Mutating a minibinder against an exodeoxyribonuclease X-like domain

The surface this binder covers is a small hydrophobic patch, formed by a phenylalanine, an isoleucine and a leucine, with a tryptophan to one side and polar and charged groups around the rim. It belongs to an exodeoxyribonuclease X-like C-terminal domain-containing protein from Oomycota, and the sequence used here may be one domain of that protein. All structures and binding changes below are computational predictions, not experimental observations.

Target sequence: MSNILTFGKYKNQTIEEVYGKDVQYARWLRPQDILIGSKPDIKQFLEDKFKDSDNSYLMTWGKYKNHTIKWIHTTDKAYFQWLQKNDYVAKNCPKLKEALDTIDA

Starting binder, 88 residues: NRMLEEHRRKARDVLEIIKEDSREIYRKYRRARSEEEKEEARREKENLLRRIENSIIYNRAKKSSDPELQEIVRKIRRLERLLRRAVQ

Predicted starting complex, target first:
């Protein structure tokens, strides 16, 4: 079947199965043209599931650990603004600072 | 090192799919019954070569000092050369 992975840790499983049990792997796989560029059914499935999905910076600490900053921007604007103006973030988290500034630009 | 082992795994996956795609492209070229079918195989070859050139996983592996990543890079380069020679 053309929706079966022929590589990696989920070899011989369908992309539907992988999406159901490891959505982060599926999300990572979507832009990997080298891996799926010859697999149009897999490409189409991942495009359908992730076309408008939130690929913004994922928080690894704090109140909204494991939430994206785009989700935070929509859900708790005050916390987003606090992060954006936070001196610790500006000094110690340059990738997060850049990502926060990108969302408001 | 977890990040290095993850890179190795991804590079092995990249090598695996390149082997598969190369075999399929070569098979199509050998079995082509018309110039149109040969040209389709050539287009697939150029598409694969472009995908390799643009692969972040591969390009980072080329810059790594890790022996396993370097071996994978050598194998990918060999597959590129074989494909260019075989599908003209």
């Amino acid at each position: 079947m053309s929706n079966i992975l022929t590589f990696g840790k989920y070899k011989n499983q369908t992309i539907e199965e992988v999406y159901g049990k490891d959505v982060q792997y599926a999300r990572w796989l979507r832009p990997q043209d080298i891996l799926i560029g010859s697999k149009p059914d897999i490409k189409q499935f991942l495009e359908d599931k992730f076309k408008d999905s939130d690929n913004s910076y994922l928080m690894t600490w704090g109140k909204y650990k494991n939430h994206t900053i785009k989700w935070i921007h929509t859900t708790d604007k005050a916390y987003f603004q606090w992060l954006q103006k936070n001196d610790y973030v500006a000094k110690n988290c340059p990738k997060l600072k850049e990502a926060l500034d990108t969302i408001d630009a | 090192n977890r990040m290095l082992e993850e890179h190795r795994r991804k590079a092995r996956d990249v090598l695996e799919i390149i082997k598969e795609d190369s075999r399929e492209i070569y098979r199509k070229y050998r079995r082509a019954r018309s110039e149109e079918e040969k040209e389709e195989a050539r287009r697939e070859k150029e598409n694969l070569l472009r995908r390799i050139e643009n692969s972040i996983i591969y390009n980072r592996a080329k810059k790594s000092s890790d022996p396993e990543l370097q071996e994978i890079v050598r194998k990918i380069r060999r597959l590129e050369r074989l494909l260019r020679r075989a599908v003209q």

The binder's first helix supplies most of the interface. Its Val14, Ile17 and Ile18 cover target Ile34 and Leu35, Lys10 rests on target Trp28, and Asp13, Glu16, Glu20 and Asp21 make polar contacts along the rim. Binder Arg51 in the second helix and Ser55 in the following loop also meet target Ile34. Each mutant is compared with the reference, the best design so far, which at first is this starting binder. Mutations always refer to the binder.

The first mutant combines Glu20Asp, Leu48Phe and Leu69Phe, and predicted binding is greatly reduced. In the reference, Glu20 hydrogen bonds to target Thr6 and forms a salt bridge with target Lys39, while Leu48 only grazes target Ile34 and Leu69 makes no lasting contact. The mutant cannot be placed reliably on the target. Aspartate keeps the charge but may be too short to reach both partners, although the two bulky phenylalanines could also be responsible.

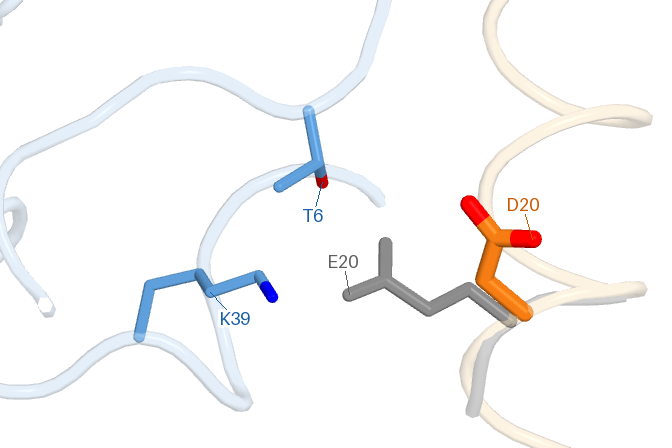
Glu20Asp overlaid on the reference pose near target Thr6 and Lys39, with the old side chain gray, the new one orange and target residues blue. Here and below, any dashes link polar atoms that lie close in one sampled model; only those that persist from model to model count as bonds in the text.

Glu16Gln, Ile17Leu and Asp21Leu, all in the first helix, are together predicted to impair binding severely. Glu16 normally lies against target Phe7 and pairs with target Lys11, Ile17 touches target Leu35, and Asp21 hydrogen bonds to target Ser38. No dependable complex emerges for the mutant. Removing two carboxylates from the rim is a plausible cause, but it cannot be separated from the change of shape at position 17.

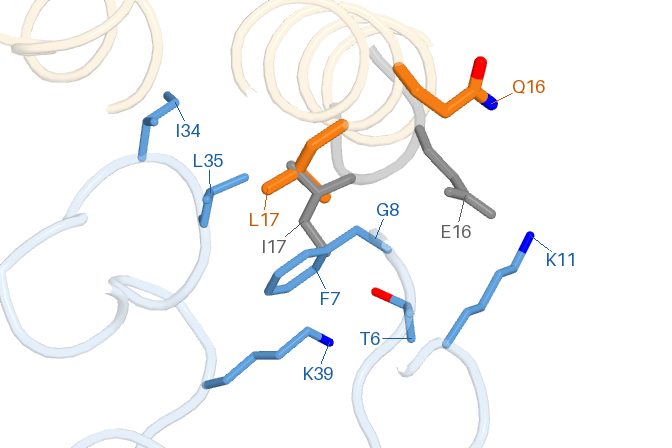
Ile17Leu and Glu16Gln, with target residues including Phe7, Lys11, Ile34 and Leu35.

Ser22Val is computed to be unfavorable. Neither serine nor valine at this first-helix position keeps in contact with the target, and binder Ile17 even gains packing against target Phe7. The contacts do not explain the loss.

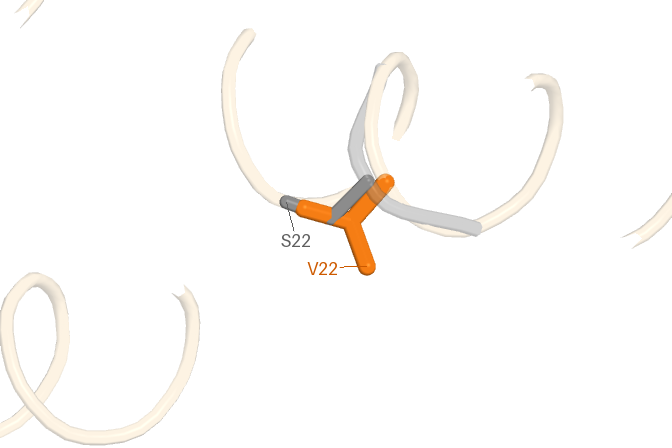
Ser22Val, with no target residue near enough to be drawn.

With Ser55Asn, predicted binding falls sharply. The small loop serine sits against target Ile34, and with asparagine the binder's position becomes uncertain. There may be too little room here for a larger side chain.

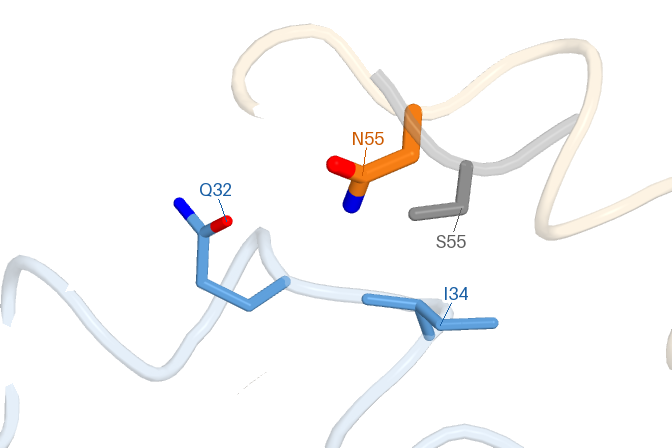
Ser55Asn beside target Gln32 and Ile34.

Asp13Ser is predicted to improve binding. The aspartate hydrogen bonds to the backbone of target Gly8, whereas the serine lies against target Phe7. Binder Glu16 takes over the bond to Gly8, binder Ile17 adds contact with target Ile34, and binder Arg50 forms a salt bridge with target Asp33. A small, uncharged residue may let the helix settle better beside the aromatic ring, which illustrates how giving up a hydrogen bond can pay when a neighbor replaces it. This mutant becomes the reference.

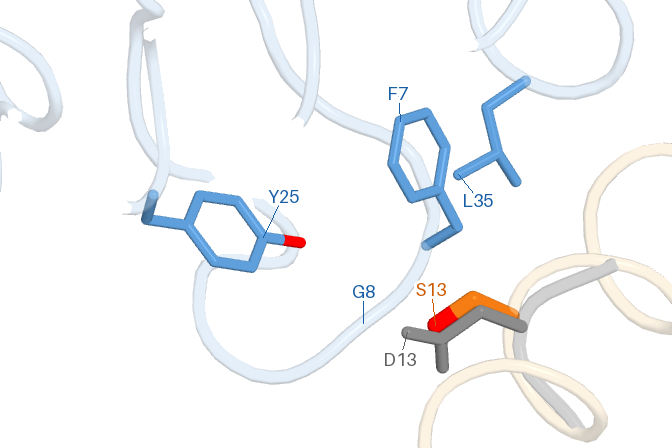
Asp13Ser among target Phe7, Gly8, Tyr25 and Leu35.

Glu20His is computed to be strongly unfavorable. Glutamate's hydrogen bond to target Thr6 and salt bridge to target Lys39 both disappear, and histidine only brushes these residues. A mostly neutral ring seems a poor substitute for a flexible, charged side chain that can serve two partners.

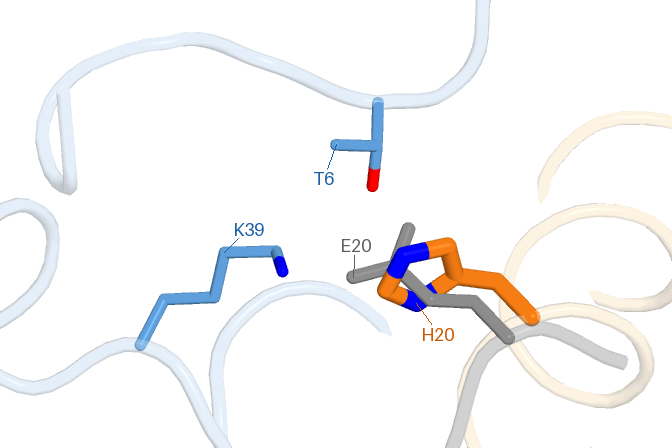
Glu20His with target Thr6 and Lys39.

Ser55Phe greatly reduces predicted binding. Like serine, the phenylalanine touches target Ile34, but binder Ile17 loses its own contact with that residue. New contacts from binder Lys10 to target Gln32 and from binder Val14 to target Leu35 do not make up the difference. As both a polar and an aromatic replacement fare badly, size is the likeliest constraint at position 55.

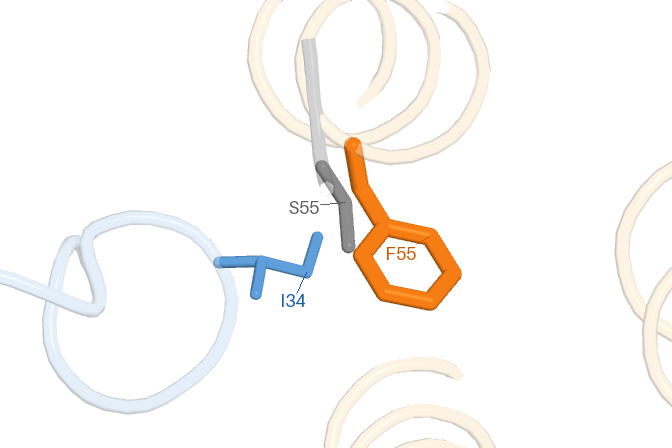
Ser55Phe next to target Ile34.

The combination of Lys10Ala, Ser13Asp and Arg31Asn is predicted to be harmful. Ala10 scarcely reaches target Trp28, where lysine rests in the reference. Asp13 regains its hydrogen bond to target Gly8 while still touching target Phe7, and position 31 stays off the interface. Undoing the earlier gain at position 13 is a natural suspect, though this mutant does not isolate it.

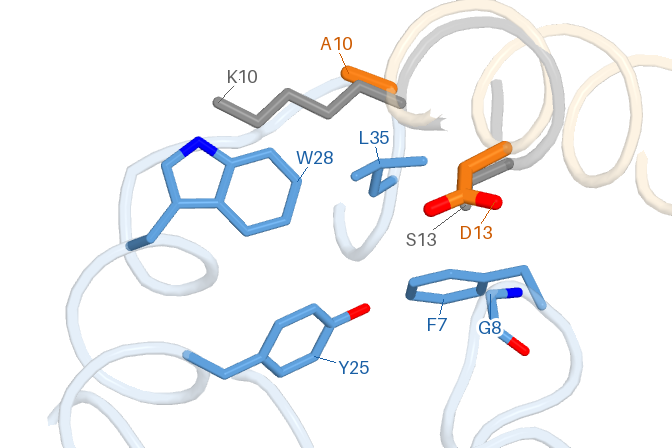
Ser13Asp and Lys10Ala, with target residues including Phe7, Gly8 and Trp28.

Arg9Lys leaves predicted binding essentially unchanged. Neither side chain engages the target steadily, though binder Ile17 picks up contact with target Phe7. Tolerance is unsurprising for a swap that preserves charge outside the interface, and the reference keeps Arg9.

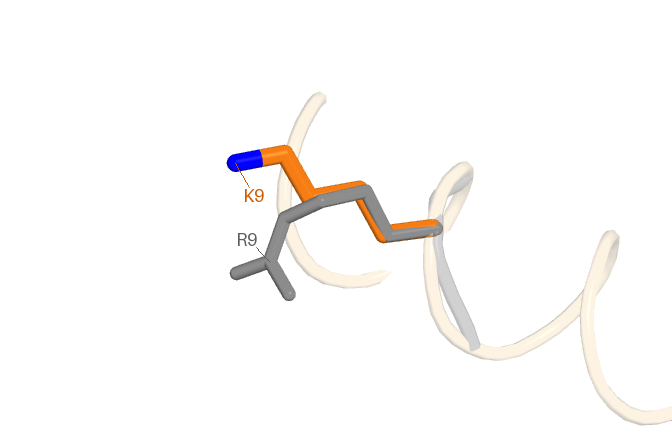
Arg9Lys, with the old binder overlaid on the new pose and no target residue close enough to show.

Ser13Ala is predicted to be harmless, though no better. Alanine lies against target Phe7 just as serine does, suggesting that the benefit of serine comes from being small and uncharged more than from its hydroxyl. Ser13 stays in the reference.

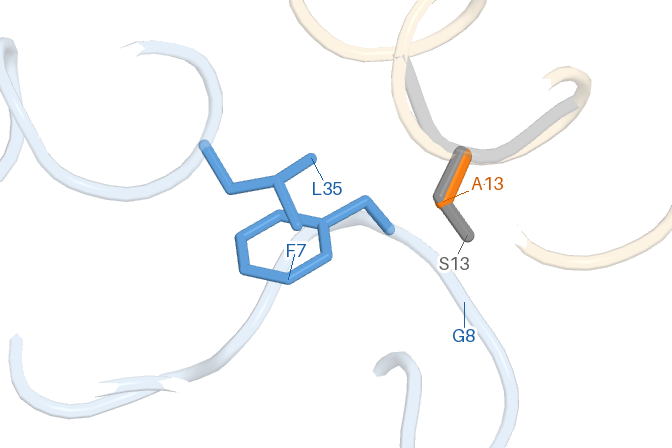
Ser13Ala near target Phe7, Gly8 and Leu35, with the old binder overlaid on the new pose.

For Lys10Ala, Val14Leu and Glu20Trp together, the predicted loss of binding is large. The original residues contact target Trp28, Ile34, and the Thr6 and Lys39 pair, respectively, and the mutant has no trustworthy bound arrangement. Tryptophan cannot form glutamate's salt bridge, which echoes the histidine result, but the larger leucine might also crowd the hydrophobic patch.

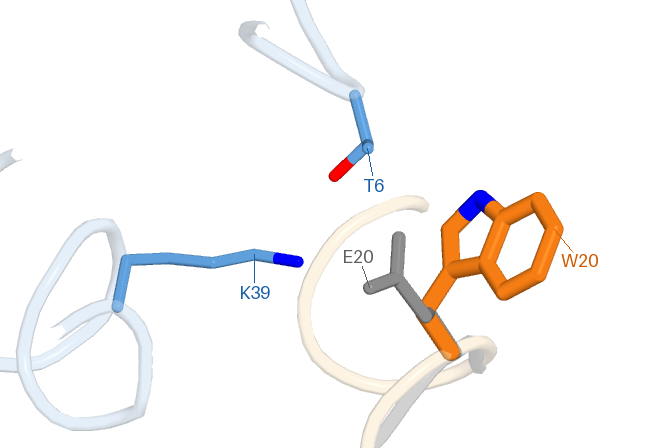
Glu20Trp overlaid on the reference pose beside target Thr6 and Lys39.

A mutant carrying Arg9Glu, Ile17Val and Arg78Glu shows about the same predicted binding as the reference. Ile17 touches target Ile34 and Leu35, while the shorter valine touches target Phe7 and Leu35, so one hydrophobic contact is exchanged for another. Both charge reversals, in the first and fourth helices, fall at positions with no persistent target partner. None of these mutations is carried forward.

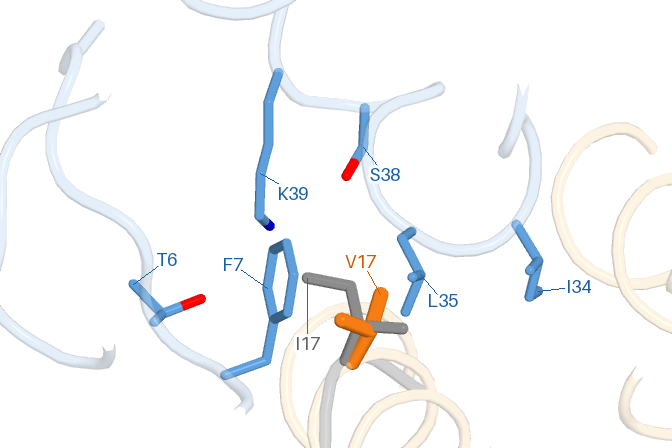
Ile17Val, with target residues including Phe7, Ile34 and Leu35.

Arg51Lys is predicted to be very harmful. The arginine hydrogen bonds to the backbone of target Asp33 and Ile34 and lies along both residues and target Gly37. With lysine, the complex is no longer modelled with confidence. Positive charge alone appears insufficient, probably because arginine's flat guanidinium group can donate hydrogen bonds over a span that lysine's single amine cannot cover.

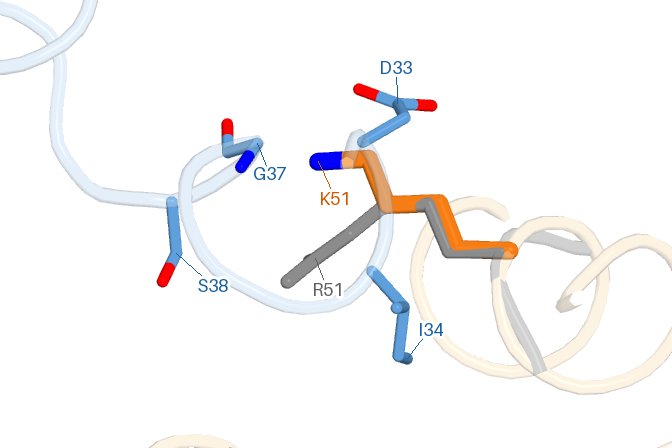
Arg51Lys overlaid on the reference pose with target Asp33, Ile34, Gly37 and Ser38.

Lys10Ala on its own makes no appreciable difference to predicted binding. Here alanine still touches target Trp28, while binder Val14 and Ile17 gain contacts with target Leu35 and Phe7, respectively. The long lysine therefore seems dispensable, which points toward the accompanying mutations as the trouble in the earlier mutants containing Ala10. The reference retains Lys10.

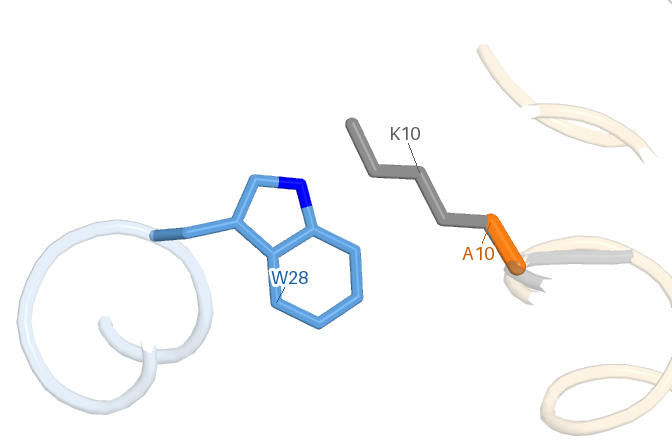
Lys10Ala beside target Trp28, with the old binder overlaid on the new pose.

Introducing Lys10Leu, Ile18Phe and Asp21His is computed to be highly unfavorable. In the reference, Lys10 meets target Trp28, Ile18 meets target Ile34, and Asp21 hydrogen bonds to target Ser38. The mutant's placement is too uncertain to give new contacts. Crowding at Ile34 or loss of the bond to Ser38 could account for the result, and tolerance of alanine at position 10 does not guarantee tolerance of leucine.

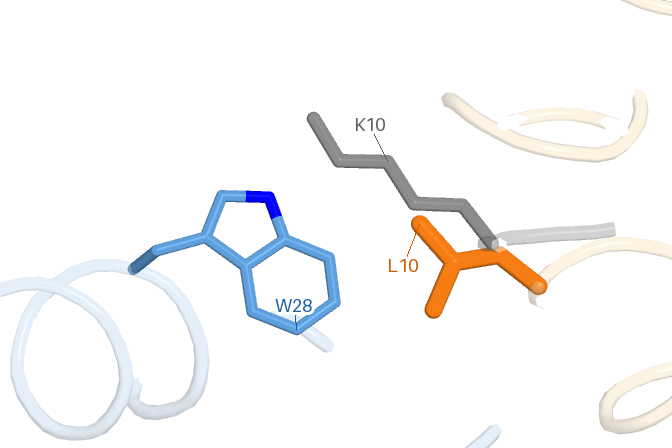
Lys10Leu with target Trp28.

With Glu24Lys, Ile56Asp and Arg77Gln, predicted binding is improved. None of the original residues has a steady partner on the target. Asp56, in the third helix, now lies against target Lys95, where its negative charge may be welcome, although no salt bridge is modelled. Lys24 comes close to target Lys39, a pairing of like charges that would ordinarily be a cost, and Gln77 stays out of contact. Asp56 offers the simplest explanation, but the gain belongs to the set, and all three mutations enter the new reference.

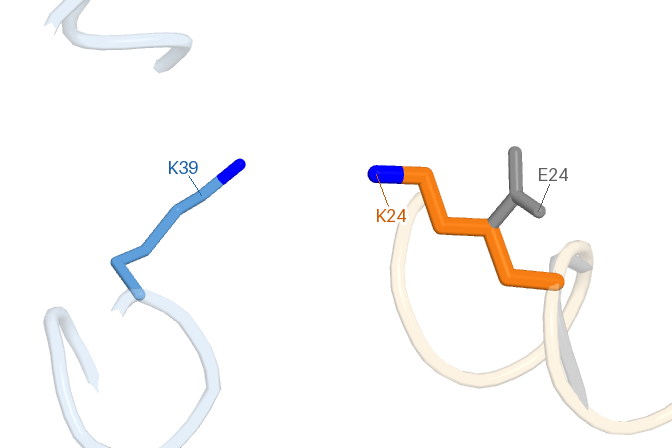
Glu24Lys near target Lys39, with the old binder overlaid on the new pose.

Against this reference, Ile17Val, Ile52Val and Lys62Arg are predicted to impair binding. Position 17 keeps target Phe7 and Leu35 but loses target Ile34, while position 52 in the second helix goes from grazing Ile34 to packing against it. Position 62 remains off the interface, and binder Lys24 is no longer close to target Lys39. The new contact from Val52 may not replace what Ile17 provides.

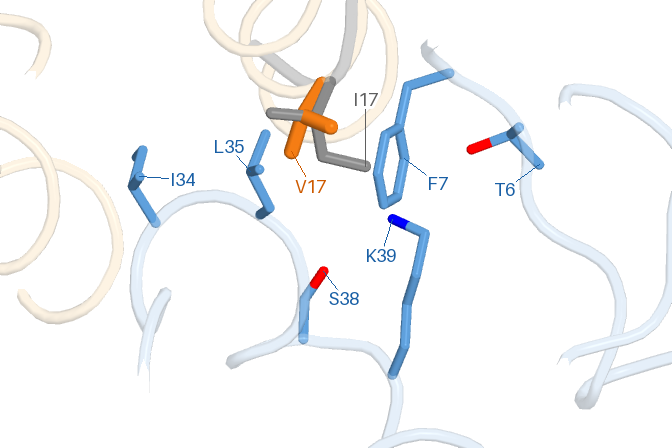
Ile17Val amid target residues including Phe7, Ile34, Leu35 and Lys39.

Pairing Ile17Val and Ile52Val with Arg78Glu also reduces predicted binding. Val17 again gives up target Ile34 as Val52 gains it, and Glu78 finds no target partner. The shared valines are thus the likely cause. Since Ile17Val and Arg78Glu are tolerated together in an earlier mutant, suspicion falls on Ile52Val or on shortening both isoleucines at once, though the reference has changed in between.

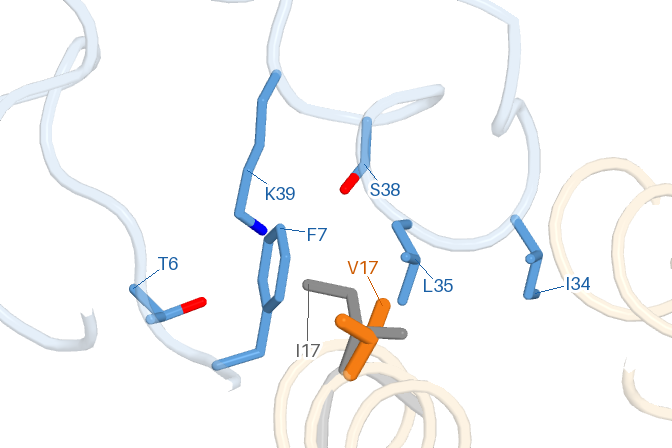
Ile17Val facing target residues including Phe7, Ile34 and Leu35.

Lys10Ala, Ser13Leu and Ile57Leu together cause a large drop in predicted binding. Ala10 still touches target Trp28, and position 57 only skims target Trp28 and Gln32 with either side chain. Leu13 reaches beyond target Phe7 to Trp28 and Leu35, yet the salt bridges from binder Glu16 to target Lys11 and from binder Arg50 to target Asp33 are lost. The leucine may act as a wedge, adding local hydrophobic contact at the expense of the wider fit, although it is not tested alone.

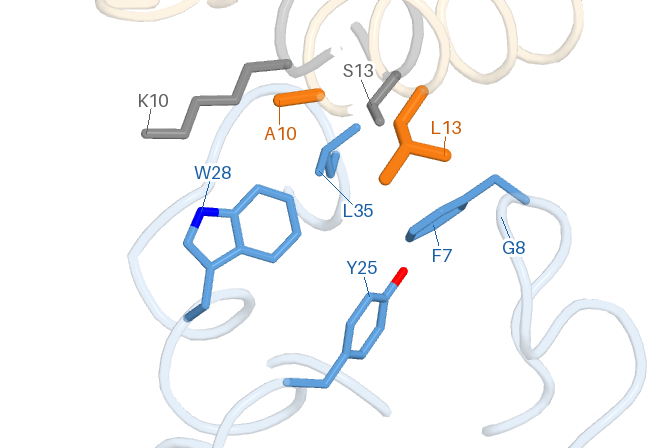
Ser13Leu and Lys10Ala, with target residues including Phe7, Trp28 and Leu35.

The best design overall carries Asp13Ser, Glu24Lys, Ile56Asp and Arg77Gln. Its predicted binding is much improved over the starting binder, and its interface is modelled with confidence.

Final sequence: NRMLEEHRRKARSVLEIIKEDSRKIYRKYRRARSEEEKEEARREKENLLRRIENSDIYNRAKKSSDPELQEIVRKIQRLERLLRRAVQ

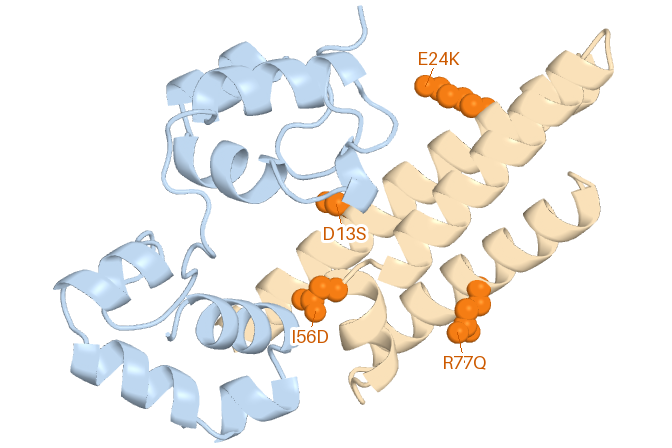
The whole final complex, with the target pale blue, the binder pale orange and side chains that differ from the start shown as orange spheres.

For this target, the predictions favor a binder that covers Phe7, Ile34 and Leu35 with branched aliphatic side chains, as binder Val14, Ile17 and Ile18 do, and surrounds them with well-placed polar groups. Single mutations give the clearest support to binder Glu20, which reaches target Thr6 and Lys39, and binder Arg51, which holds the backbone of target Asp33 and Ile34. Binder Glu16, Asp21 and Arg50 complete the rim by pairing with target Lys11, Ser38 and Asp33, respectively, though their individual contributions are untested.

The predictions also favor small residues at two binder positions: serine or alanine at 13, beside target Phe7, and serine at 55, beside target Ile34. Position 10 accepts lysine or alanine, and an aspartate at 56 near target Lys95 is favorable in company with Lys24 and Gln77. The changes to avoid are added bulk at 13 or 55, valine at 22, shortening both Ile17 and Ile52, and replacing Glu20 or Arg51, where even a substitute of the same charge may not preserve predicted binding.